# Shaping a minibinder against NifW

A helical phenylalanine stood out at this site on NifW, the nitrogenase-stabilizing protein of Pseudomonadota, offering an aromatic ring on a surface that mixed acidic and hydrophobic side chains. The structures and outcomes described here were all computed from models of the interface, and none was measured.

Target sequence: MTKPDTEDYLALFARYGKDFGDAYLEPEDERYRLLFEHICGLLTKPSDFNLSMPQEFRTTASRYLAGDQATLAHMRDPLNRHFMLSDLYDYVHLRQTMGGPGW

Starting binder sequence: SEEERRRRFIAELIAGILVLKERGEEYDNPEIKDVFSVFASMLERALSLIEAFEDFLSDDQWEHLKNKHKSIIKIFKRQLKKVIKAIEEQ

Folding the sequences together gives this model.
């Protein structure tokens, strides 16, 4: 399974969260909430890239989409959503640019 | 105190960003320079979050940033060694 890969993630970040490449962050912006929802959807798909990343990304996304109450409560805070998005952006960007090992 | 620990962490973060930028300028090879700049940008993003939202960060959110900083430094050292070794084998 070759999709999703780094380019699919970066396309979502570019579409909804173009500021992730910049120093300023606005986690309360509705665009980042929508980005988070799309990212969680992408993280649950089986692909070589998704299976190679730190499991926490996929586990958190799966719990969120399944309606796990602790996960929903945690992700109600836009800063927690933003931290996960920022961590994933850094990982994807590193993998795309450097071809580096796992996080 | 916790306030003192957070101030020390912020100081470490700022110092790390400056060291990465200064050390990257000592290399001529752009692949090596890119390692320094990419990782400096990752630390800058963390600093920007702190500067924007410091008063609203929970204890767990501070711990997350501290752990991320440690991971970034660890991965930076590994990636730098890998890139230098790859260039030397050419």
């Amino acid at each position: 399974m070759t999709k999703p890969d780094t380019e699919d993630y970066l396309a979502l970040f570019a579409r909804y969260g173009k500021d992730f490449g910049d120093a300023y962050l606005e986690p309360e912006d509705e665009r980042y909430r929508l980005l988070f929802e799309h990212i969680c959807g992408l993280l649950t798909k089986p692909s070589d890239f998704n299976l190679s990343m730190p499991q926490e990304f996929r586990t958190t996304a799966s719990r969120y989409l399944a309606g796990d109450q602790a996960t929903l409560a945690h992700m109600r805070d836009p800063l927690n959503r933003h931290f996960m998005l920022s961590d994933l952006y850094d990982y994807v960007h590193l993998r795309q640019t450097m071809g580096g090992p796992g996080w | 105190s916790e306030e003192e620990r957070r101030r020390r962490f912020i100081a470490e973060l700022i110092a790390g960003i400056l060291v990465l930028k200064e050390r990257g300028e000592e290399y001529d090879n752009p692949e090596i320079k890119d390692v320094f700049s990419v990782f400096a940008s990752m630390l800058e993003r963390a600093l920007s979050l702190i500067e924007a939202f410091e008063d609203f960060l929970s204890d767990d959110q501070w711990e997350h940033l501290k752990n991320k900083h440690k991971s970034i430094i660890k991965i930076f050292k590994r990636q730098l060694k890998k890139v230098i070794k790859a260039i030397e084998e050419q």

The 90-residue binder met that ring, target F83, and its surroundings with its second and third helices. Each design made replacements in the working design, the best binder up to that point, and was compared with it.

## 1. V35→Q

With V35→Q, the modelled interface deteriorated. The helix 2 valine had rested against target M98, whereas glutamine only grazed target T97. Binder M42 gained contact with target L94, but this apparently did not offset the lost nonpolar packing.

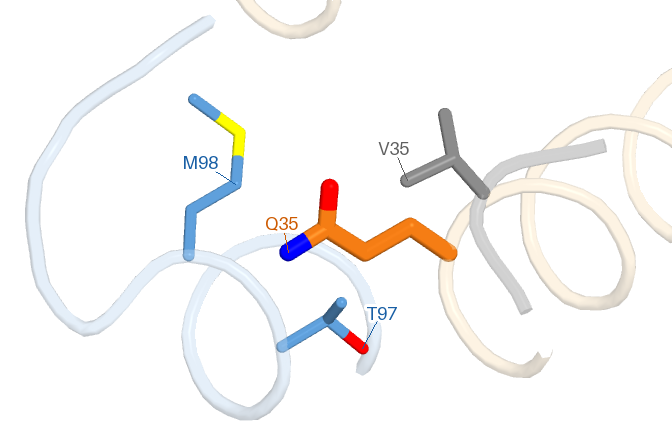
V35→Q near target T97 and M98, with the old side chain gray, the new one orange and target residues blue. Each close-up shows one of several predicted models, with close polar atoms joined by dashes; the text counts only contacts that most of the models share.

## 2. K68→E

K68→E was expected to reduce affinity sharply. From helix 3, lysine had formed salt bridges with target D87 and D90 and a hydrogen bond to target S86. Glutamate lost these and put a negative charge beside D87, probably turning attraction into repulsion.

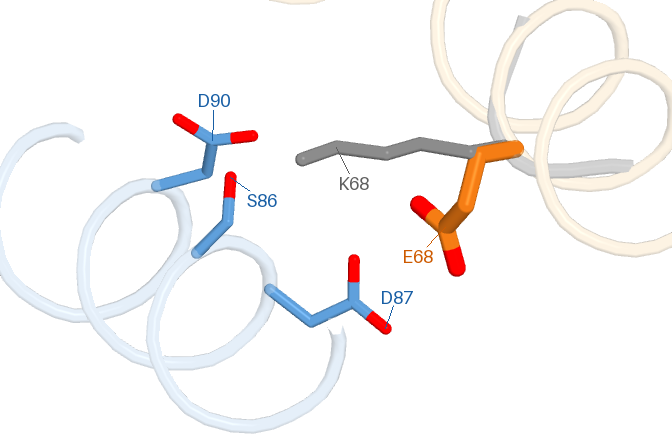
K68→E with target S86, D87 and D90.

## 3. M42→R

M42→R ranked far lower. The helix 2 methionine had packed against target D90 and W103, and the variant could not be placed reliably. Despite the nearby acid, this spot seemed to suit a flexible, nonpolar chain better than a bulky, charged one.

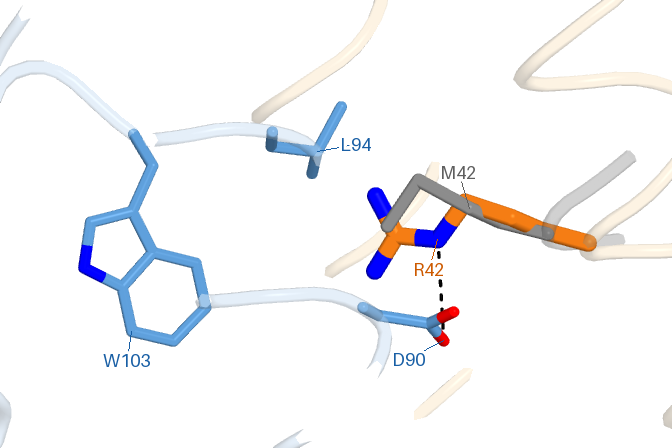
M42→R with target D90, L94 and W103.

## 4. R45→L

R45→L was computed to be strongly unfavorable. Arginine on helix 2 had lain against target Y89 and paired with target D90. Leucine has neither its reach nor its charge, which may explain why no dependable binding arrangement emerged.

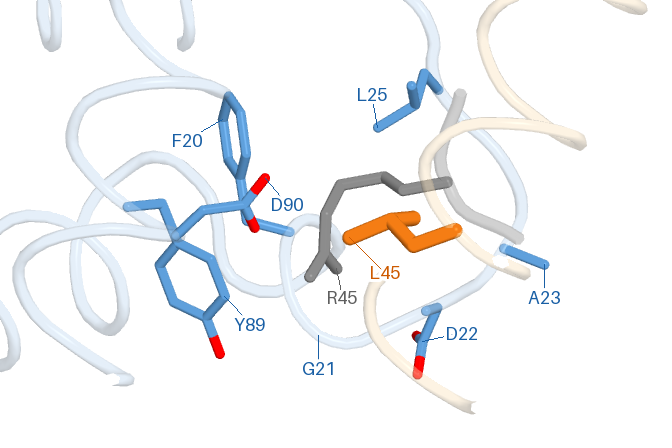
R45→L laid onto the earlier pose, near target F20, Y89 and D90.

## 5. D34→Y, F39→I, F53→A, L65→Y

Together, D34→Y, F39→I, F53→A and L65→Y were expected to hurt greatly. Binder D34 had only brushed target M98, but F39 had packed on target L94, F53 on target P27 and L79, and L65 on target F83. The variant's position was uncertain; disturbed hydrophobic packing was a plausible cause, though no single replacement could be blamed.

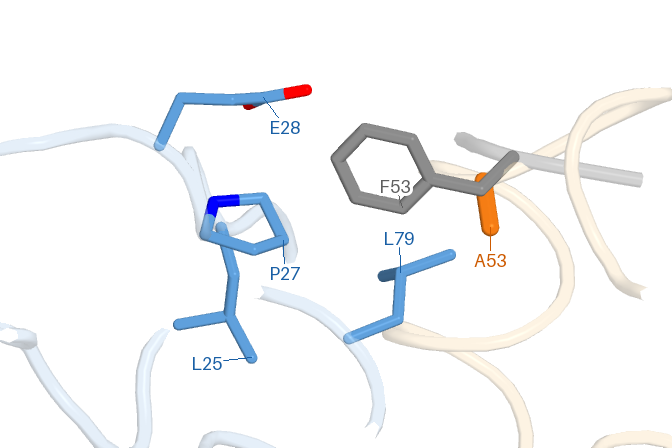
F53→A with target L25, P27, E28 and L79.

## 6. V38→A

The modelled interface deteriorated badly with V38→A. This helix 2 valine had only skimmed target H93, T97 and M98, yet the alanine variant lacked a trustworthy pose. Such light contacts did not explain so large an effect.

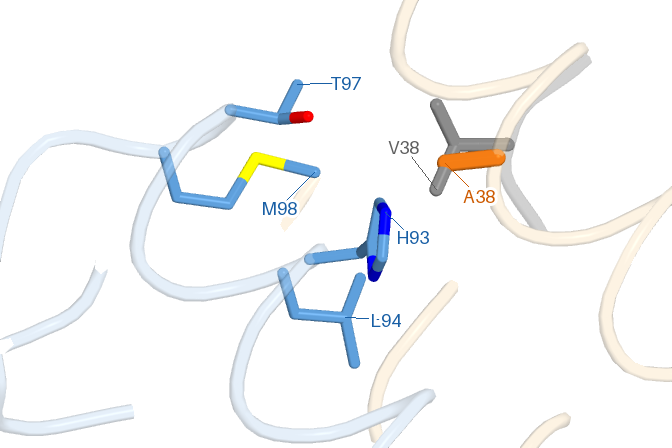
V38→A with target H93, L94, T97 and M98.

## 7. L65→K

L65→K was expected to reduce affinity severely. The helix 3 leucine had leaned on target F83, and with lysine the model found no convincing placement. A charged group was probably a poor substitute beside this hydrophobic ring.

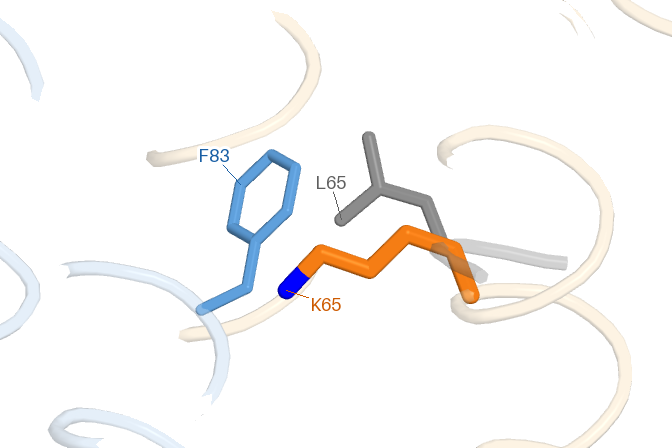
L65→K beside target F83.

## 8. A52→N

A52→N ranked higher and became the working design. Alanine on helix 2 had made no lasting target contact, while asparagine just reached the target loop at A23 and Y24. The longer side chain may have extended the interface, although these faint contacts explained the gain only partly.

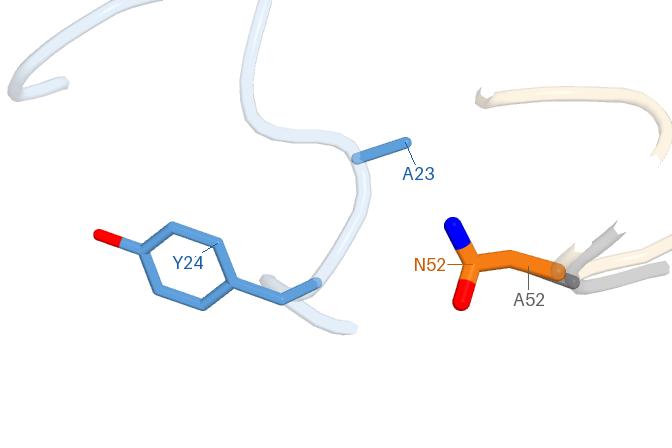
A52→N with target A23 and Y24.

## 9. L49→E, F53→Y, F56→R, Q79→E

With L49→E, F53→Y, F56→R and Q79→E, the modelled interface improved, and all four were carried forward.

On helix 2, binder L49 had packed against target H82 and F83; glutamate kept the F83 contact and hydrogen-bonded to target H82 and S86. Tyrosine at 53 retained phenylalanine's packing on target P27 and L79 and added Y24 and H82. Binder F56 had scarcely met target L79, whereas arginine packed on it and formed salt bridges with target E26 and E28.

On helix 3, binder Q79→E gave up packing on target M98, leaving glancing contacts with M98 and G102. Binder V38 also settled against target L94 and T97. Better polar pairing plausibly helped, but the credit belonged to the set.

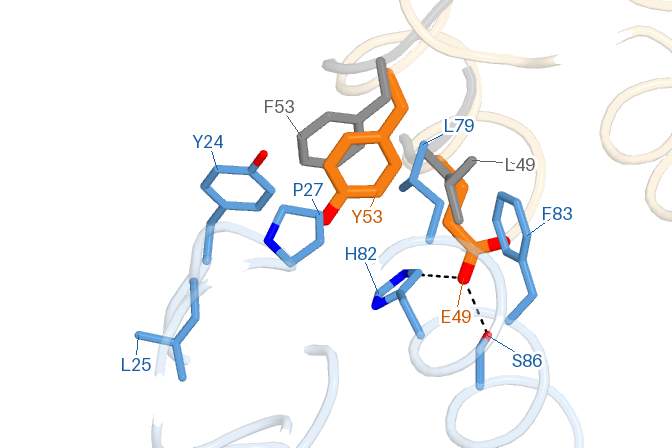
F53→Y and L49→E with target Y24, P27, L79, H82, F83 and S86.

## 10. R45→K, Y53→L, R56→I, L57→E

The combination R45→K, Y53→L, R56→I and L57→E was computed to be highly unfavorable, and its docking was unresolved. Lysine kept the charge that had paired with target D90, but lacked arginine's flat tip for packing on target F20 and Y89. The other replacements removed the ring against target P27, removed the partner of target E26 and E28, and charged a loop residue beside target F83. Any could have contributed.

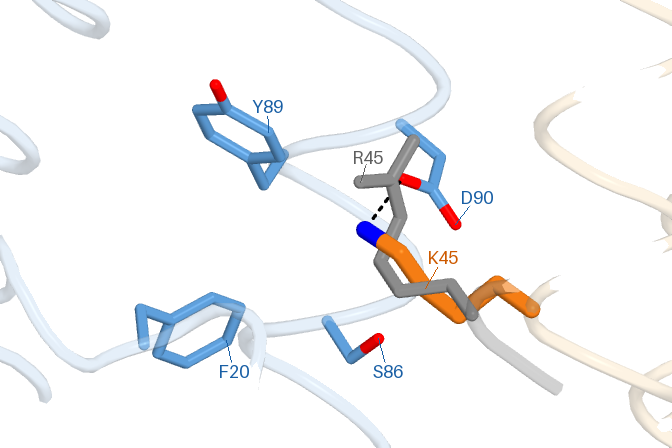
R45→K with target F20, S86, Y89 and D90.

## 11. I75→Q

I75→Q ranked about level, so the working design stood. Both side chains at this helix 3 position merely brushed target L94, suggesting a tolerant edge of the interface. Binder K68 lost its packing on target D87 without evident cost.

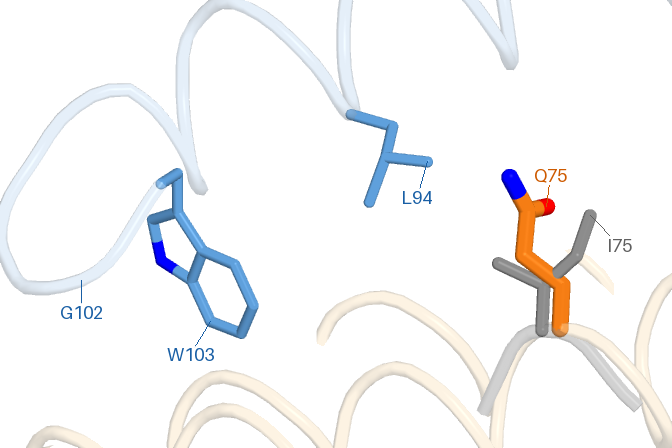
I75→Q with target L94, G102 and W103.

## 12. V38→A

Repeated in the current working design, V38→A was computed to be roughly neutral and was not kept. Valine's packing on target L94 and T97 dwindled to light contact. The contrast with design 6 suggested that the replacements adopted since then had made the interface less dependent on this side chain.

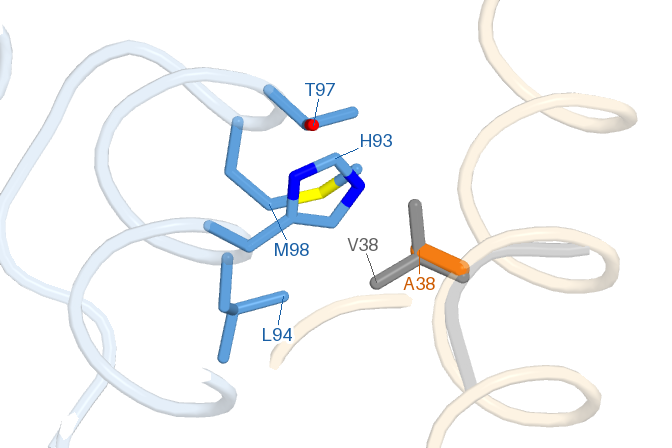
V38→A with target H93, L94, T97 and M98.

## 13. Y53→E, R56→I, K68→V, I75→E

Y53→E, R56→I, K68→V and I75→E together ranked much lower, with no reliable model of the complex. The binder lost the positive partners of target E26, E28, D87 and D90, and gained acids where it had met target P27, L79 and L94. That shift probably suited this acidic site poorly.

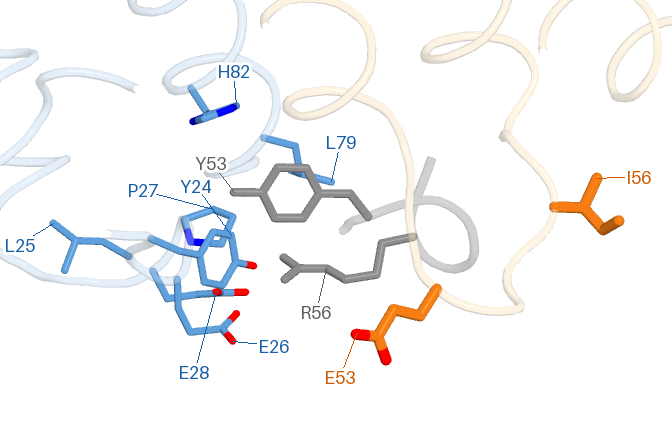
Y53→E and R56→I laid onto the earlier pose, near target E26, P27, E28 and L79.

## 14. N52→S, Y53→A, K68→L, I75→L

N52→S, Y53→A, K68→L and I75→L were expected to hurt substantially, and the binder's placement became doubtful. Binder N52, by now packed on target Y24, was shortened, and the neighboring ring was removed. Leucine at 68 could not pair with target D87 or D90, while the change near target L94 at 75 was conservative. Their effects could not be separated.

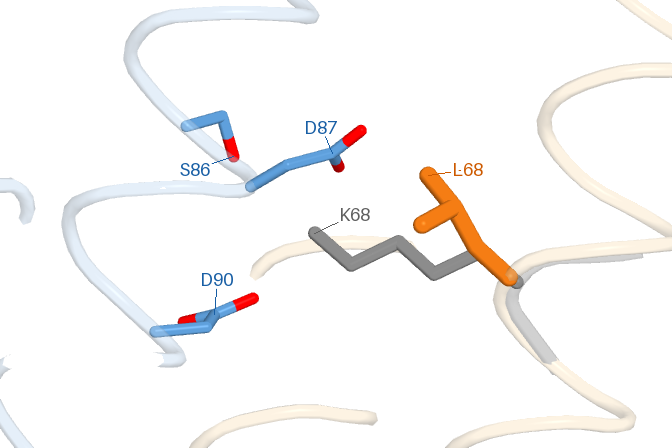
K68→L laid onto the earlier pose, near target S86, D87 and D90.

## 15. V83→A

V83→A left the modelled interface about as good as before and was not adopted. This binder helix 3 residue lost a marginal contact with target M98, while binder V38 gained packing there. The position appeared peripheral.

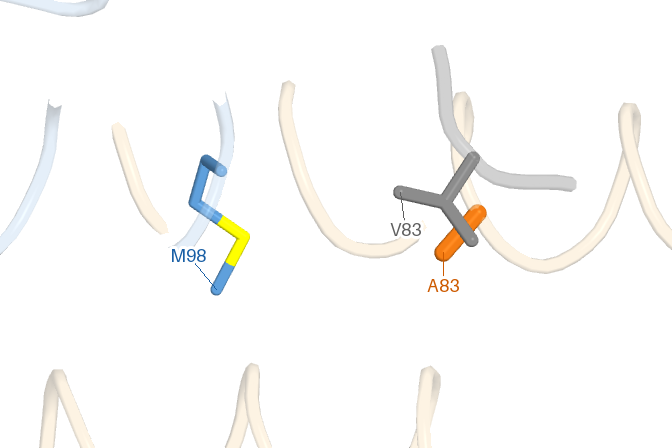
Binder V83→A near target M98.

## 16. F39→K, Q61→L, K68→D, I75→V

F39→K, Q61→L, K68→D and I75→V were expected to reduce affinity greatly, and no credible pose resulted. Leucine could not make binder Q61's hydrogen bonds to target D77 and N80. Near target L94, position 39 gained a charge and 75 shrank. Aspartate at 68 reversed the charge facing target D87 and D90, echoing design 2, though it was not tested alone.

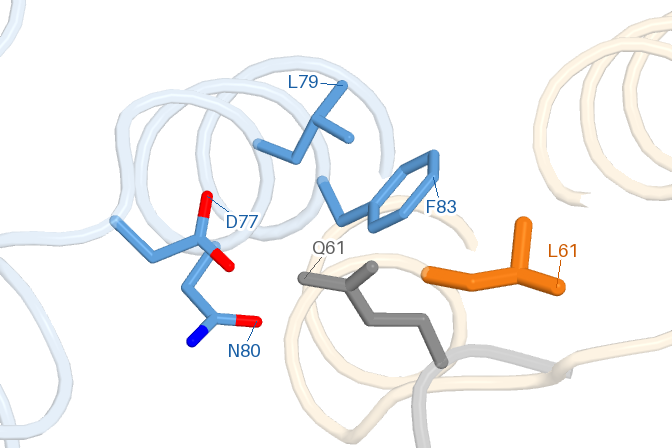
Q61→L laid onto the earlier pose, near target D77, L79, N80 and F83.

## 17. Y53→W

Y53→W was expected neither to help nor to hurt appreciably, and tyrosine stayed. Tryptophan preserved packing on target P27, L79 and H82, and traded target Y24 for packing on L25 and a hydrogen bond to its backbone. Either large ring seemed to fit.

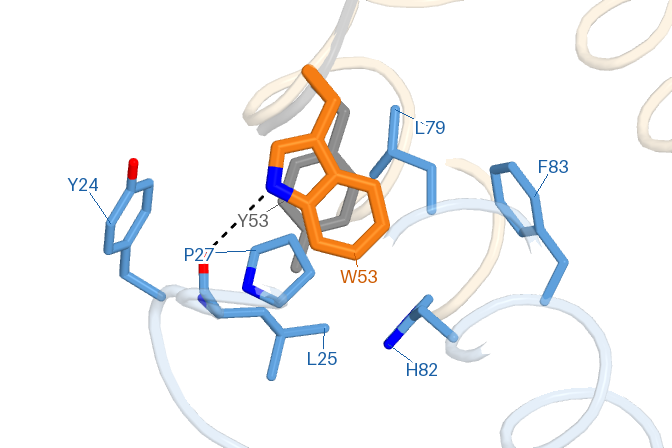
Y53→W with target Y24, L25, P27, L79 and H82.

## 18. V38→I, E49→D, L65→Q, R78→L

V38→I, E49→D, L65→Q and R78→L ranked about the same as the working design and were not retained. Isoleucine extended the packing to target M98, and aspartate preserved the hydrogen bonds to target H82 and S86. Glutamine loosened contact with target F83, and leucine at 78 lost a faint touch on target W103. Gains and losses may have cancelled.

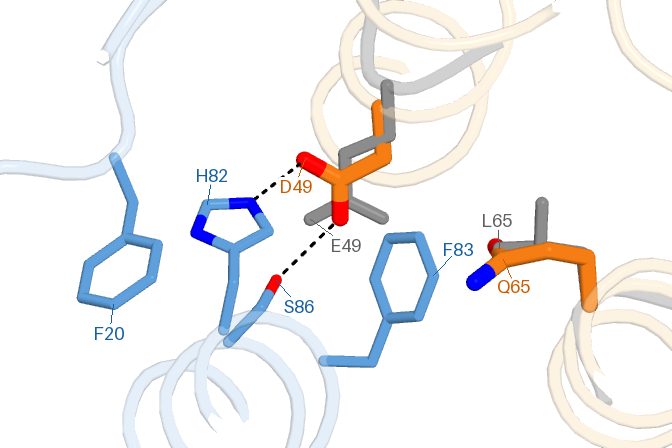
E49→D and L65→Q with target F20, H82, F83 and S86.

## What the predictions favored

Design 9 was the best overall, carrying A52→N, L49→E, F53→Y, F56→R and Q79→E. It ranked far above the start, with a confidently predicted interface.

Final binder sequence: SEEERRRRFIAELIAGILVLKERGEEYDNPEIKDVFSVFASMLERALSEIENYEDRLSDDQWEHLKNKHKSIIKIFKRELKKVIKAIEEQ

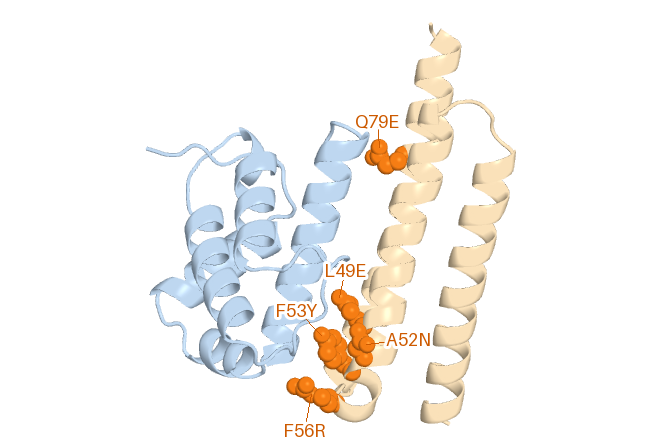
The final complex, with the target pale blue, the binder pale orange and side chains that differ from the start as orange spheres.

The predictions favored positive side chains facing the target's acids: binder R45 and K68 at target D87 and D90, and, on combined evidence, binder R56 at target E26 and E28. They favored nonpolar residues at binder 35 and 42, toward target M98 and L94, with binder F39 packing alongside. Around target F83, binder L57, Q61, H64 and L65 supplied packing, although glutamine at 65 was tolerated in one combination.

The best models also placed tyrosine or tryptophan at binder 53, asparagine at 52, an acid at 49 to hydrogen-bond with target H82 and S86, and glutamine at 61 for target D77 and N80. Binder 75 and 83 appeared tolerant, as did 38 in the improved background. The clearest things to avoid, by these predictions, were an acid at binder 68, leucine in place of R45, and a positive charge at 42 or 65.